# Mutating a helical minibinder against a cobalamin-binding protein

The target was a cobalamin-binding protein from Eubacteriales, possibly a single domain of it. The site was a largely helical surface, with hydrophobic side chains bordered by charged ones, facing a two-helix binder of 66 residues. All structures and binding effects described here were computed, and none was measured.

Target sequence: MENIEKTLFDISEAVKAFDKEKTAKLVRVLVEKEVEPKKIIRDGLIIGIDYVIGKFKTLEYFLPQLIYASEAVQSGIDVLLENLDSDSRKELIKGKVVIGTTRGDIHDVGKNIFSTLLTASGYEVIDLGIDKSIDDFIDRAEDVGADIIAISCLMTTSLAQLKELVQDLKRLNVRNKYKVIVGGGAVQREFAEEIGADGYALEASDGVELCRKILESKEV

Starting binder: MSSSEKDEEAAEKLEEQMAEIAEEAEEYVEENEKKNGDSGTIEKQRRAVRRIFLALFIMARLLSRN

Predicted starting complex, target first:
């Protein structure tokens, strides 16, 4: 096995062993040898974490192993990112999303799944949590300069708050500044359209694609 | 298969796997909360889950750049 190929193998084994310090060290060796970052990712880091993901899917591993392997991978990624400037690193992030549930709604499973998929798709997620007022959403979106306000609603008694949010954004003359997407078990597509939301997502993956489409149209 | 095609295939596979396991990972945190968690521990687990997927996304993004 050539020295580069052996080191790529050793990177994958370090990830499988949850050894973030060794992962970073070995990635640095290859960076110093001018090995392309894509090769290090494809043939080293991904091989290691793909094994752990496989074990997680088969219930041989659980969340702690996935966390530890991801930390090892991140240590290697950090070495690869040392040469990127601040603007290039910002280009990896597609947009900012403020998310939460309405006041009176303490259900957060769907919100948490959606937040995780958004993060995985390259969005910076500002998670307000549960039981939040319309003012909490608007104030936080203004404070962080959000692109999207995403609201999960699982209680029909809270649906009026979604309409009020859209109306308040209009009254504050900032409606065009924020895209509003709504979801959750109490929300129907017809209601989302009636209140003038920018989109509706029943499933988390549909919500991620919706965010992508919305931000592409906003650029025009 | 060319290098560029291998890179894109790896990125696509990783993105598919991320979507597939995200629900399972969040469900794991939720089940743990119901059984034994306190709110501080659960919030740390949620942040850790999001870091998993951010790391995977960064790799997929770096594979797809150029």

Each candidate added mutations to the working design, the best binder so far, and was compared with it.

## Asp7Glu, Ala22Tyr, Arg50Ser and Phe53Ser

Predicted affinity decreased. Glu7 added a salt bridge to target Lys38, and Tyr22 reached target Thr116 and Thr119. But Ser50 gave up arginine's salt bridge to target Asp127, and Ser53 lost phenylalanine's packing on target Ala120. Shortening these second-helix side chains probably outweighed the gains.

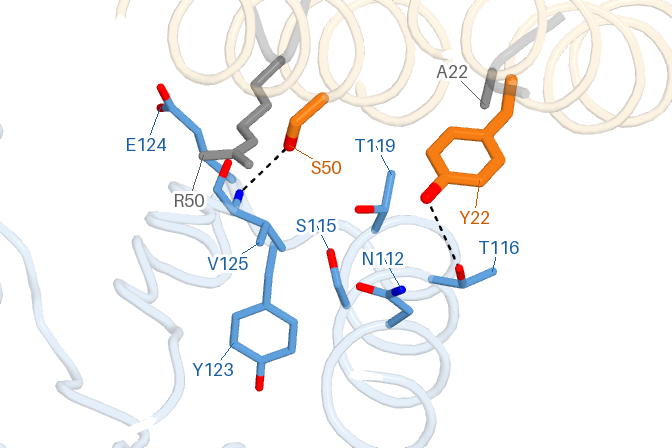
Arg50Ser and Ala22Tyr near target Thr116, Thr119 and Val125, with old side chains gray, new ones orange and target residues blue. Here and below, any dashes link polar atoms that lie close in one sampled model; the text counts only contacts that most of the models share.

## Asp7Asn and Glu24Ile

This pair was predicted to be beneficial and entered the working design. Asn7 replaced a salt bridge to target Arg42 with a hydrogen bond. Ile24 kept its contact with target Phe56 and added Lys57, while binder Ala25 also settled against Phe56. An aromatic ring plausibly suited isoleucine better than glutamate, though neither mutation was tried alone.

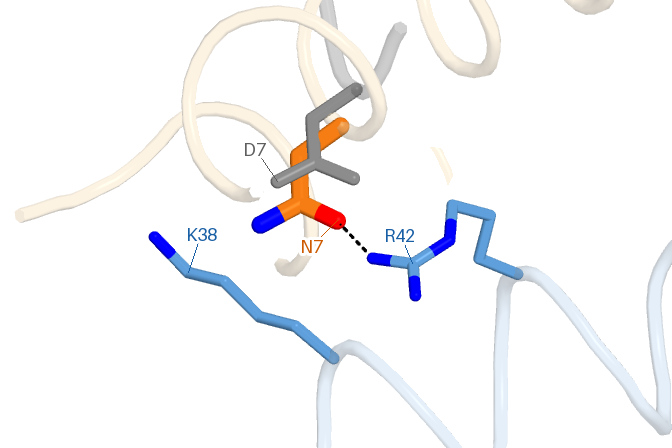
Asp7Asn beside target Lys38 and Arg42.

## Met59Phe and Leu62Tyr

Predicted binding was sharply reduced. Met59 had nestled among target Ile41, Leu45, Ile46, Val73 and Ile77, whereas Phe59 retained only Ile77. Tyr62 traded target Leu92 for Lys38 and Leu81. A rigid ring apparently could not follow the hollow that flexible methionine had filled.

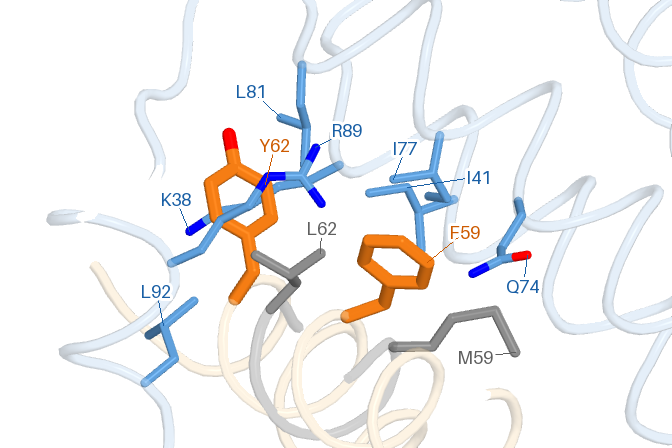
Met59Phe and Leu62Tyr near target Ile41, Ile77, Leu81 and Leu92.

## Lys13Pro, Leu14Asn and Phe53Trp

These mutations were predicted to be strongly deleterious, leaving no reliable binding arrangement. Lys13 had paired with target Asp50, Leu14 had touched target Ile46, and Phe53 had covered target Ala120. Proline may have disrupted the first helix, but a polar Asn14 or bulky Trp53 could also have contributed.

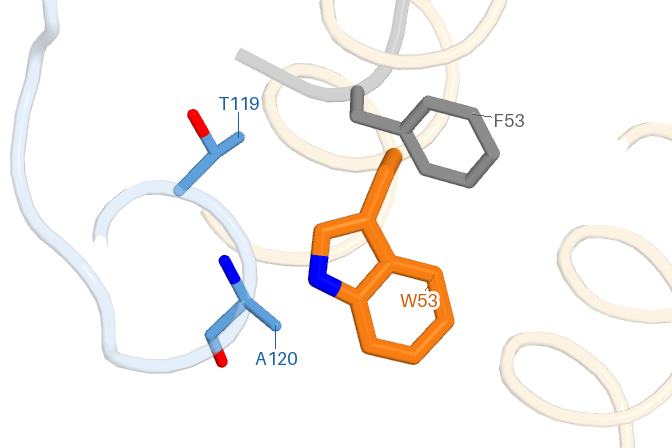
Phe53Trp beside target Thr119 and Ala120.

## Tyr28Trp, Leu56His and Arg61Lys

Here predicted affinity decreased steeply. Trp28 held target Leu63 but lost Phe62. His56 only grazed target Ile49, where leucine had packed, and Lys61 lacked arginine's hydrogen bond to the target backbone. Poorer packing on both helices was a plausible cause.

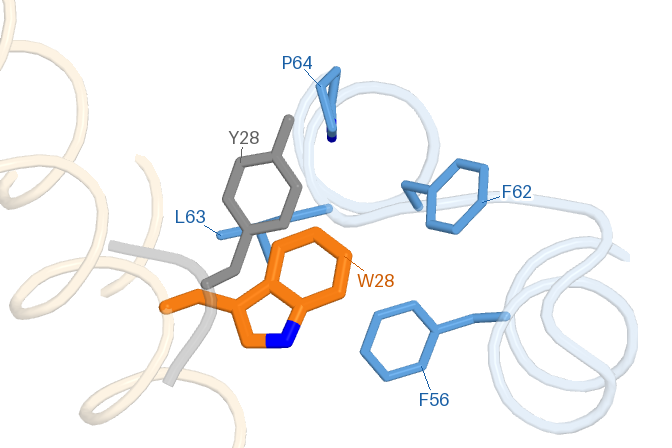
Tyr28Trp near target Phe56, Phe62 and Leu63.

## Ala25Gly, Arg50Ala and Phe57Trp

The combination was predicted to destabilize the complex severely. Gly25 lost contact with target Phe56, and glycine also tends to loosen helices. Ala50 still packed, but forfeited the salt bridge to target Asp127 and a hydrogen bond to Thr116. Trp57 gained a hydrogen bond to the backbone of target Leu92, apparently too little compensation.

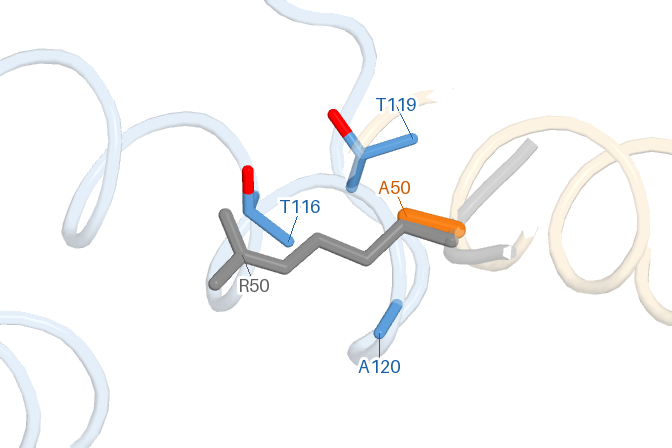
Arg50Ala near target Thr116, Thr119 and Ala120, with the old binder laid onto the new pose.

## Leu54Tyr and Leu62Gln

Predicted binding was reduced. Leu54 had rested on target Thr119, which tyrosine merely brushed. Gln62 kept target Ile41 but lost Leu92, suggesting that a polar amide was a poor match for these hydrophobic neighbors.

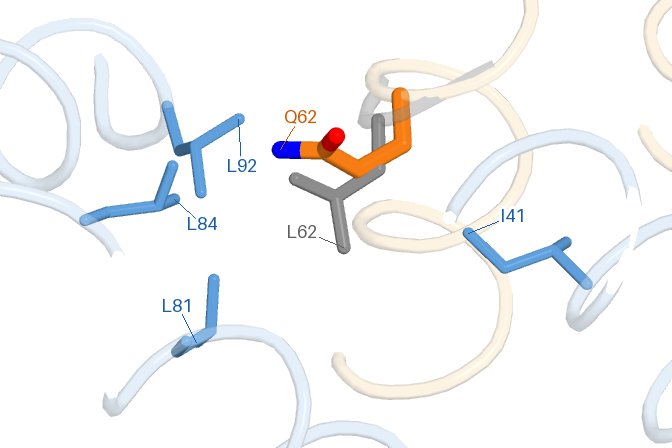
Leu62Gln among target Ile41, Leu81, Leu84 and Leu92.

## Met18Leu, Ala25Val and Leu63Tyr

This set was predicted to be highly deleterious, and no convincing complex emerged. Previously, Met18 had touched target Ala120, Ala25 target Phe56, and binder Leu63 target Lys38 and Ile41. The larger valine and tyrosine may have crowded these spots, but there were no dependable contacts to check.

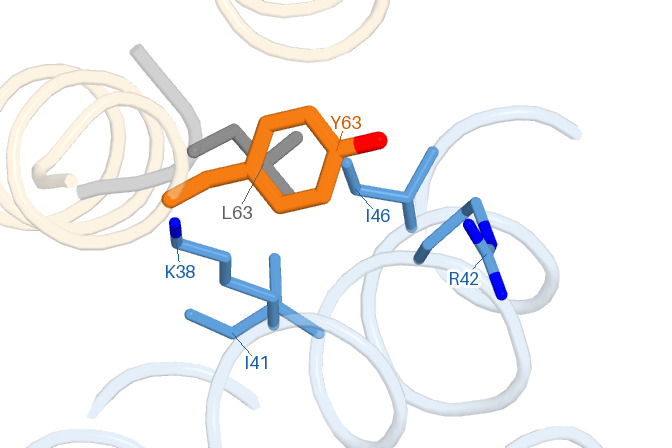
Leu63Tyr near target Lys38, Ile41, Arg42 and Ile46.

## Leu14Val, Phe57Met, Leu62Glu and Arg65Tyr

A large decrease in affinity was predicted, with the binder's placement left uncertain. Glu62 put a charge where leucine had met target Ile41 and Leu92, a likely penalty. The other mutations altered residues that had touched target Ile46, Ser121, Gly122 and Lys38, so the blame could not be assigned.

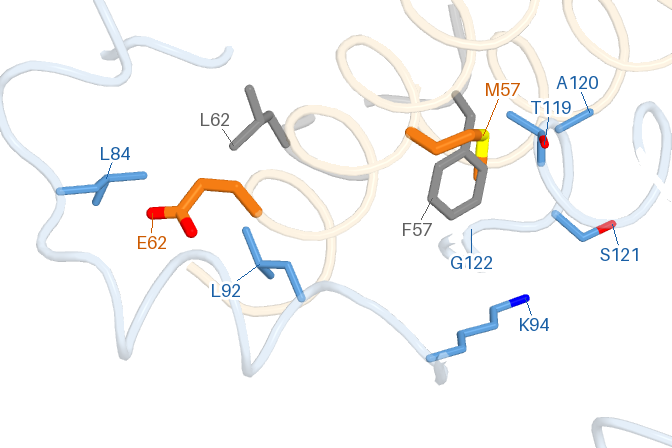
Phe57Met and Leu62Glu near target Leu92, Lys94, Ser121 and Gly122.

## Glu26Ile, Gln45Met, Ala55Leu and Arg65Gln

These changes were predicted to stabilize the complex, and all were carried forward. Ala55 had hardly reached the target, whereas leucine packed against its Ser70, Val73, Gln74 and Ile77. Ile26 gained packing on target Thr116. Met45 made no lasting contact, and Gln65 preserved a backbone hydrogen bond to target Lys38. Filling space at positions 55 and 26 seemed the likeliest benefit.

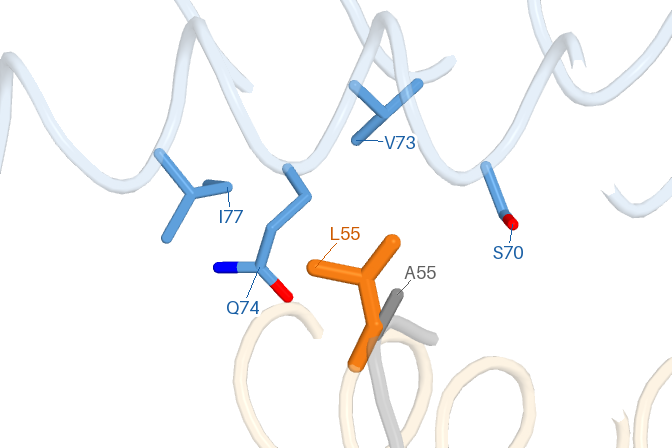
Ala55Leu beside target Ser70, Val73, Gln74 and Ile77.

## Tyr28Gln, Arg46Trp and Arg61Gln

Predicted affinity increased, making this candidate the working design. Gln28 kept tyrosine's contacts with target Phe62 and Leu63, added Phe56, and hydrogen-bonded to the backbone of that Leu63. Trp46 packed on target Asn112, as arginine had, while Gln61 lost a hydrogen bond to the target backbone. Glutamine's snug fit at position 28 may have helped, though its effect was not isolated.

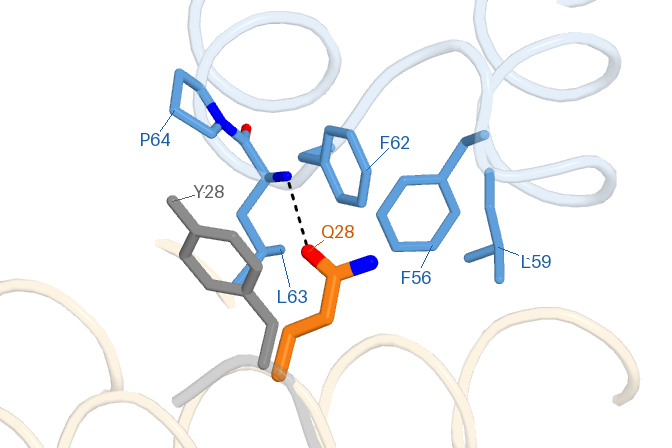
Tyr28Gln near target Phe56, Phe62 and Leu63.

## Ser3Thr, Phe53Tyr, Leu55Ala and Leu56Gln

Predicted binding was greatly reduced. Returning to Ala55 removed most of leucine's packing along the target helix bearing Val73, and Tyr53 lost target Thr116. Thr3 and Gln56, like their predecessors, only skimmed the target. The result was consistent with Leu55 mattering, although a polar residue at position 56 could also have hurt.

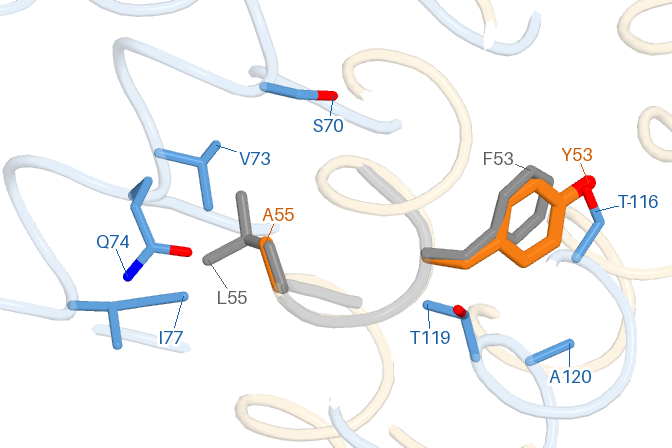
Leu55Ala and Phe53Tyr near target Val73, Ile77, Thr116 and Ala120.

## Gln28Tyr, Phe53Leu and Phe57Tyr

This trio was predicted to be roughly neutral, and the working design stayed as it was. Tyr28 gave up target Phe56 and the backbone hydrogen bond. Leu53 lost target Thr116 but still covered Thr119 and Ala120, and Tyr57 matched phenylalanine's contacts. Unless opposing effects cancelled, Gln28 was less important than its contacts had suggested.

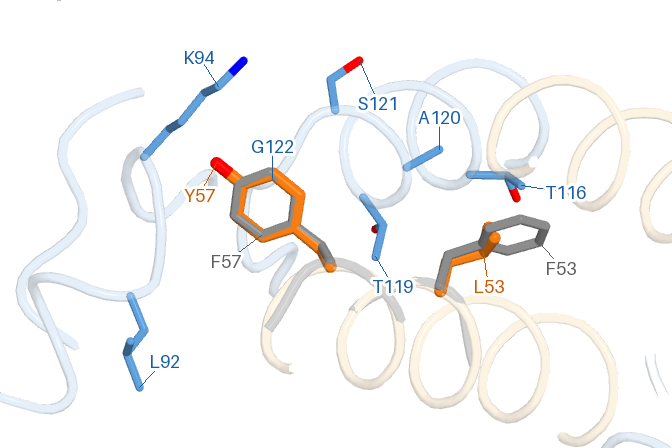
Phe57Tyr and Phe53Leu near target Lys94, Thr119, Ala120 and Gly122.

## Leu54Asp and Met59Lys

The pair was predicted to destabilize the complex drastically, and no trustworthy pose remained. Leu54 had packed on target Thr119, and Met59 on target Ile41, Val73 and Ile77. Burying charges there, particularly lysine among hydrophobic side chains, would probably have been costly.

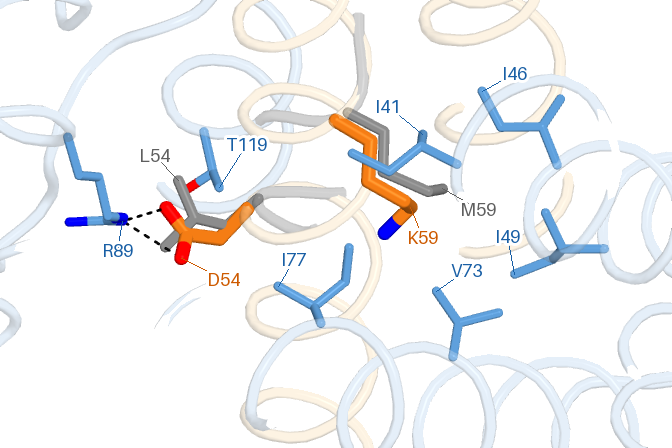
Met59Lys and Leu54Asp near target Ile41, Val73, Ile77 and Thr119.

## Lys6Leu, Gln17Leu, Met18Arg and Glu30Tyr

Predicted affinity decreased. Leu6 removed a like-charge encounter with target Arg42, Leu17 kept target Ile53, and Tyr30 remained marginal. Arg18, however, scarcely reached target Ala120, where methionine had packed, and binder Leu54 slipped off target Thr119. Those losses may have outweighed the electrostatic relief.

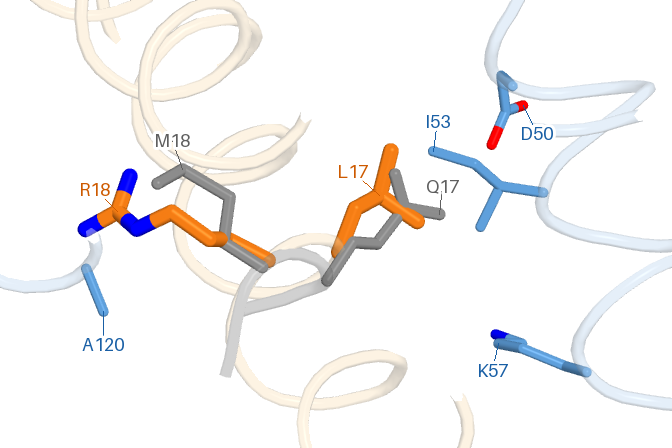
Gln17Leu and Met18Arg near target Asp50, Ile53, Lys57 and Ala120.

## The final design

The best design combined Asp7Asn, Glu24Ile, Glu26Ile, Tyr28Gln, Gln45Met, Arg46Trp, Ala55Leu, Arg61Gln and Arg65Gln. Its interface was confidently modelled, and predicted binding was greatly improved over the start.

Final binder: MSSSEKNEEAAEKLEEQMAEIAEIAIEQVEENEKKNGDSGTIEKMWRAVRRIFLLLFIMAQLLSQN

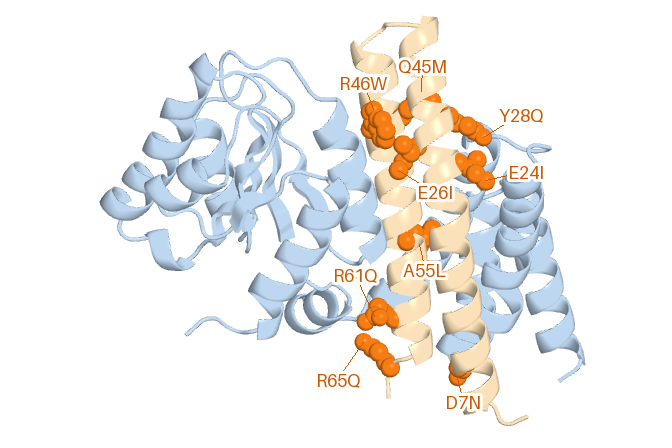
The final complex, with the target pale blue, the binder pale orange and side chains that differ from the start as orange spheres.

## What this target wanted from a binder

Mutations always came in groups, so preferences at single positions remained inferences. On the binder's second helix, the predictions favored aliphatic side chains at 55, 59 and 62, against the target surface formed by Ile41, Val73, Ile77 and Leu92. They also favored leucine at 54 and 63, and Arg50 paired with target Asp127. Position 53 accepted phenylalanine or leucine over target Ala120, and position 57 phenylalanine or tyrosine.

On the first helix, the predictions favored Ile24 and a small Ala25 against target Phe56, Ile26 against target Thr116, and glutamine or tyrosine at 28. They argued against charges or aromatic rings at 54, 59 and 62, polar replacements for Leu56, shortening Arg50 or Leu55, and proline or glycine within the first helix.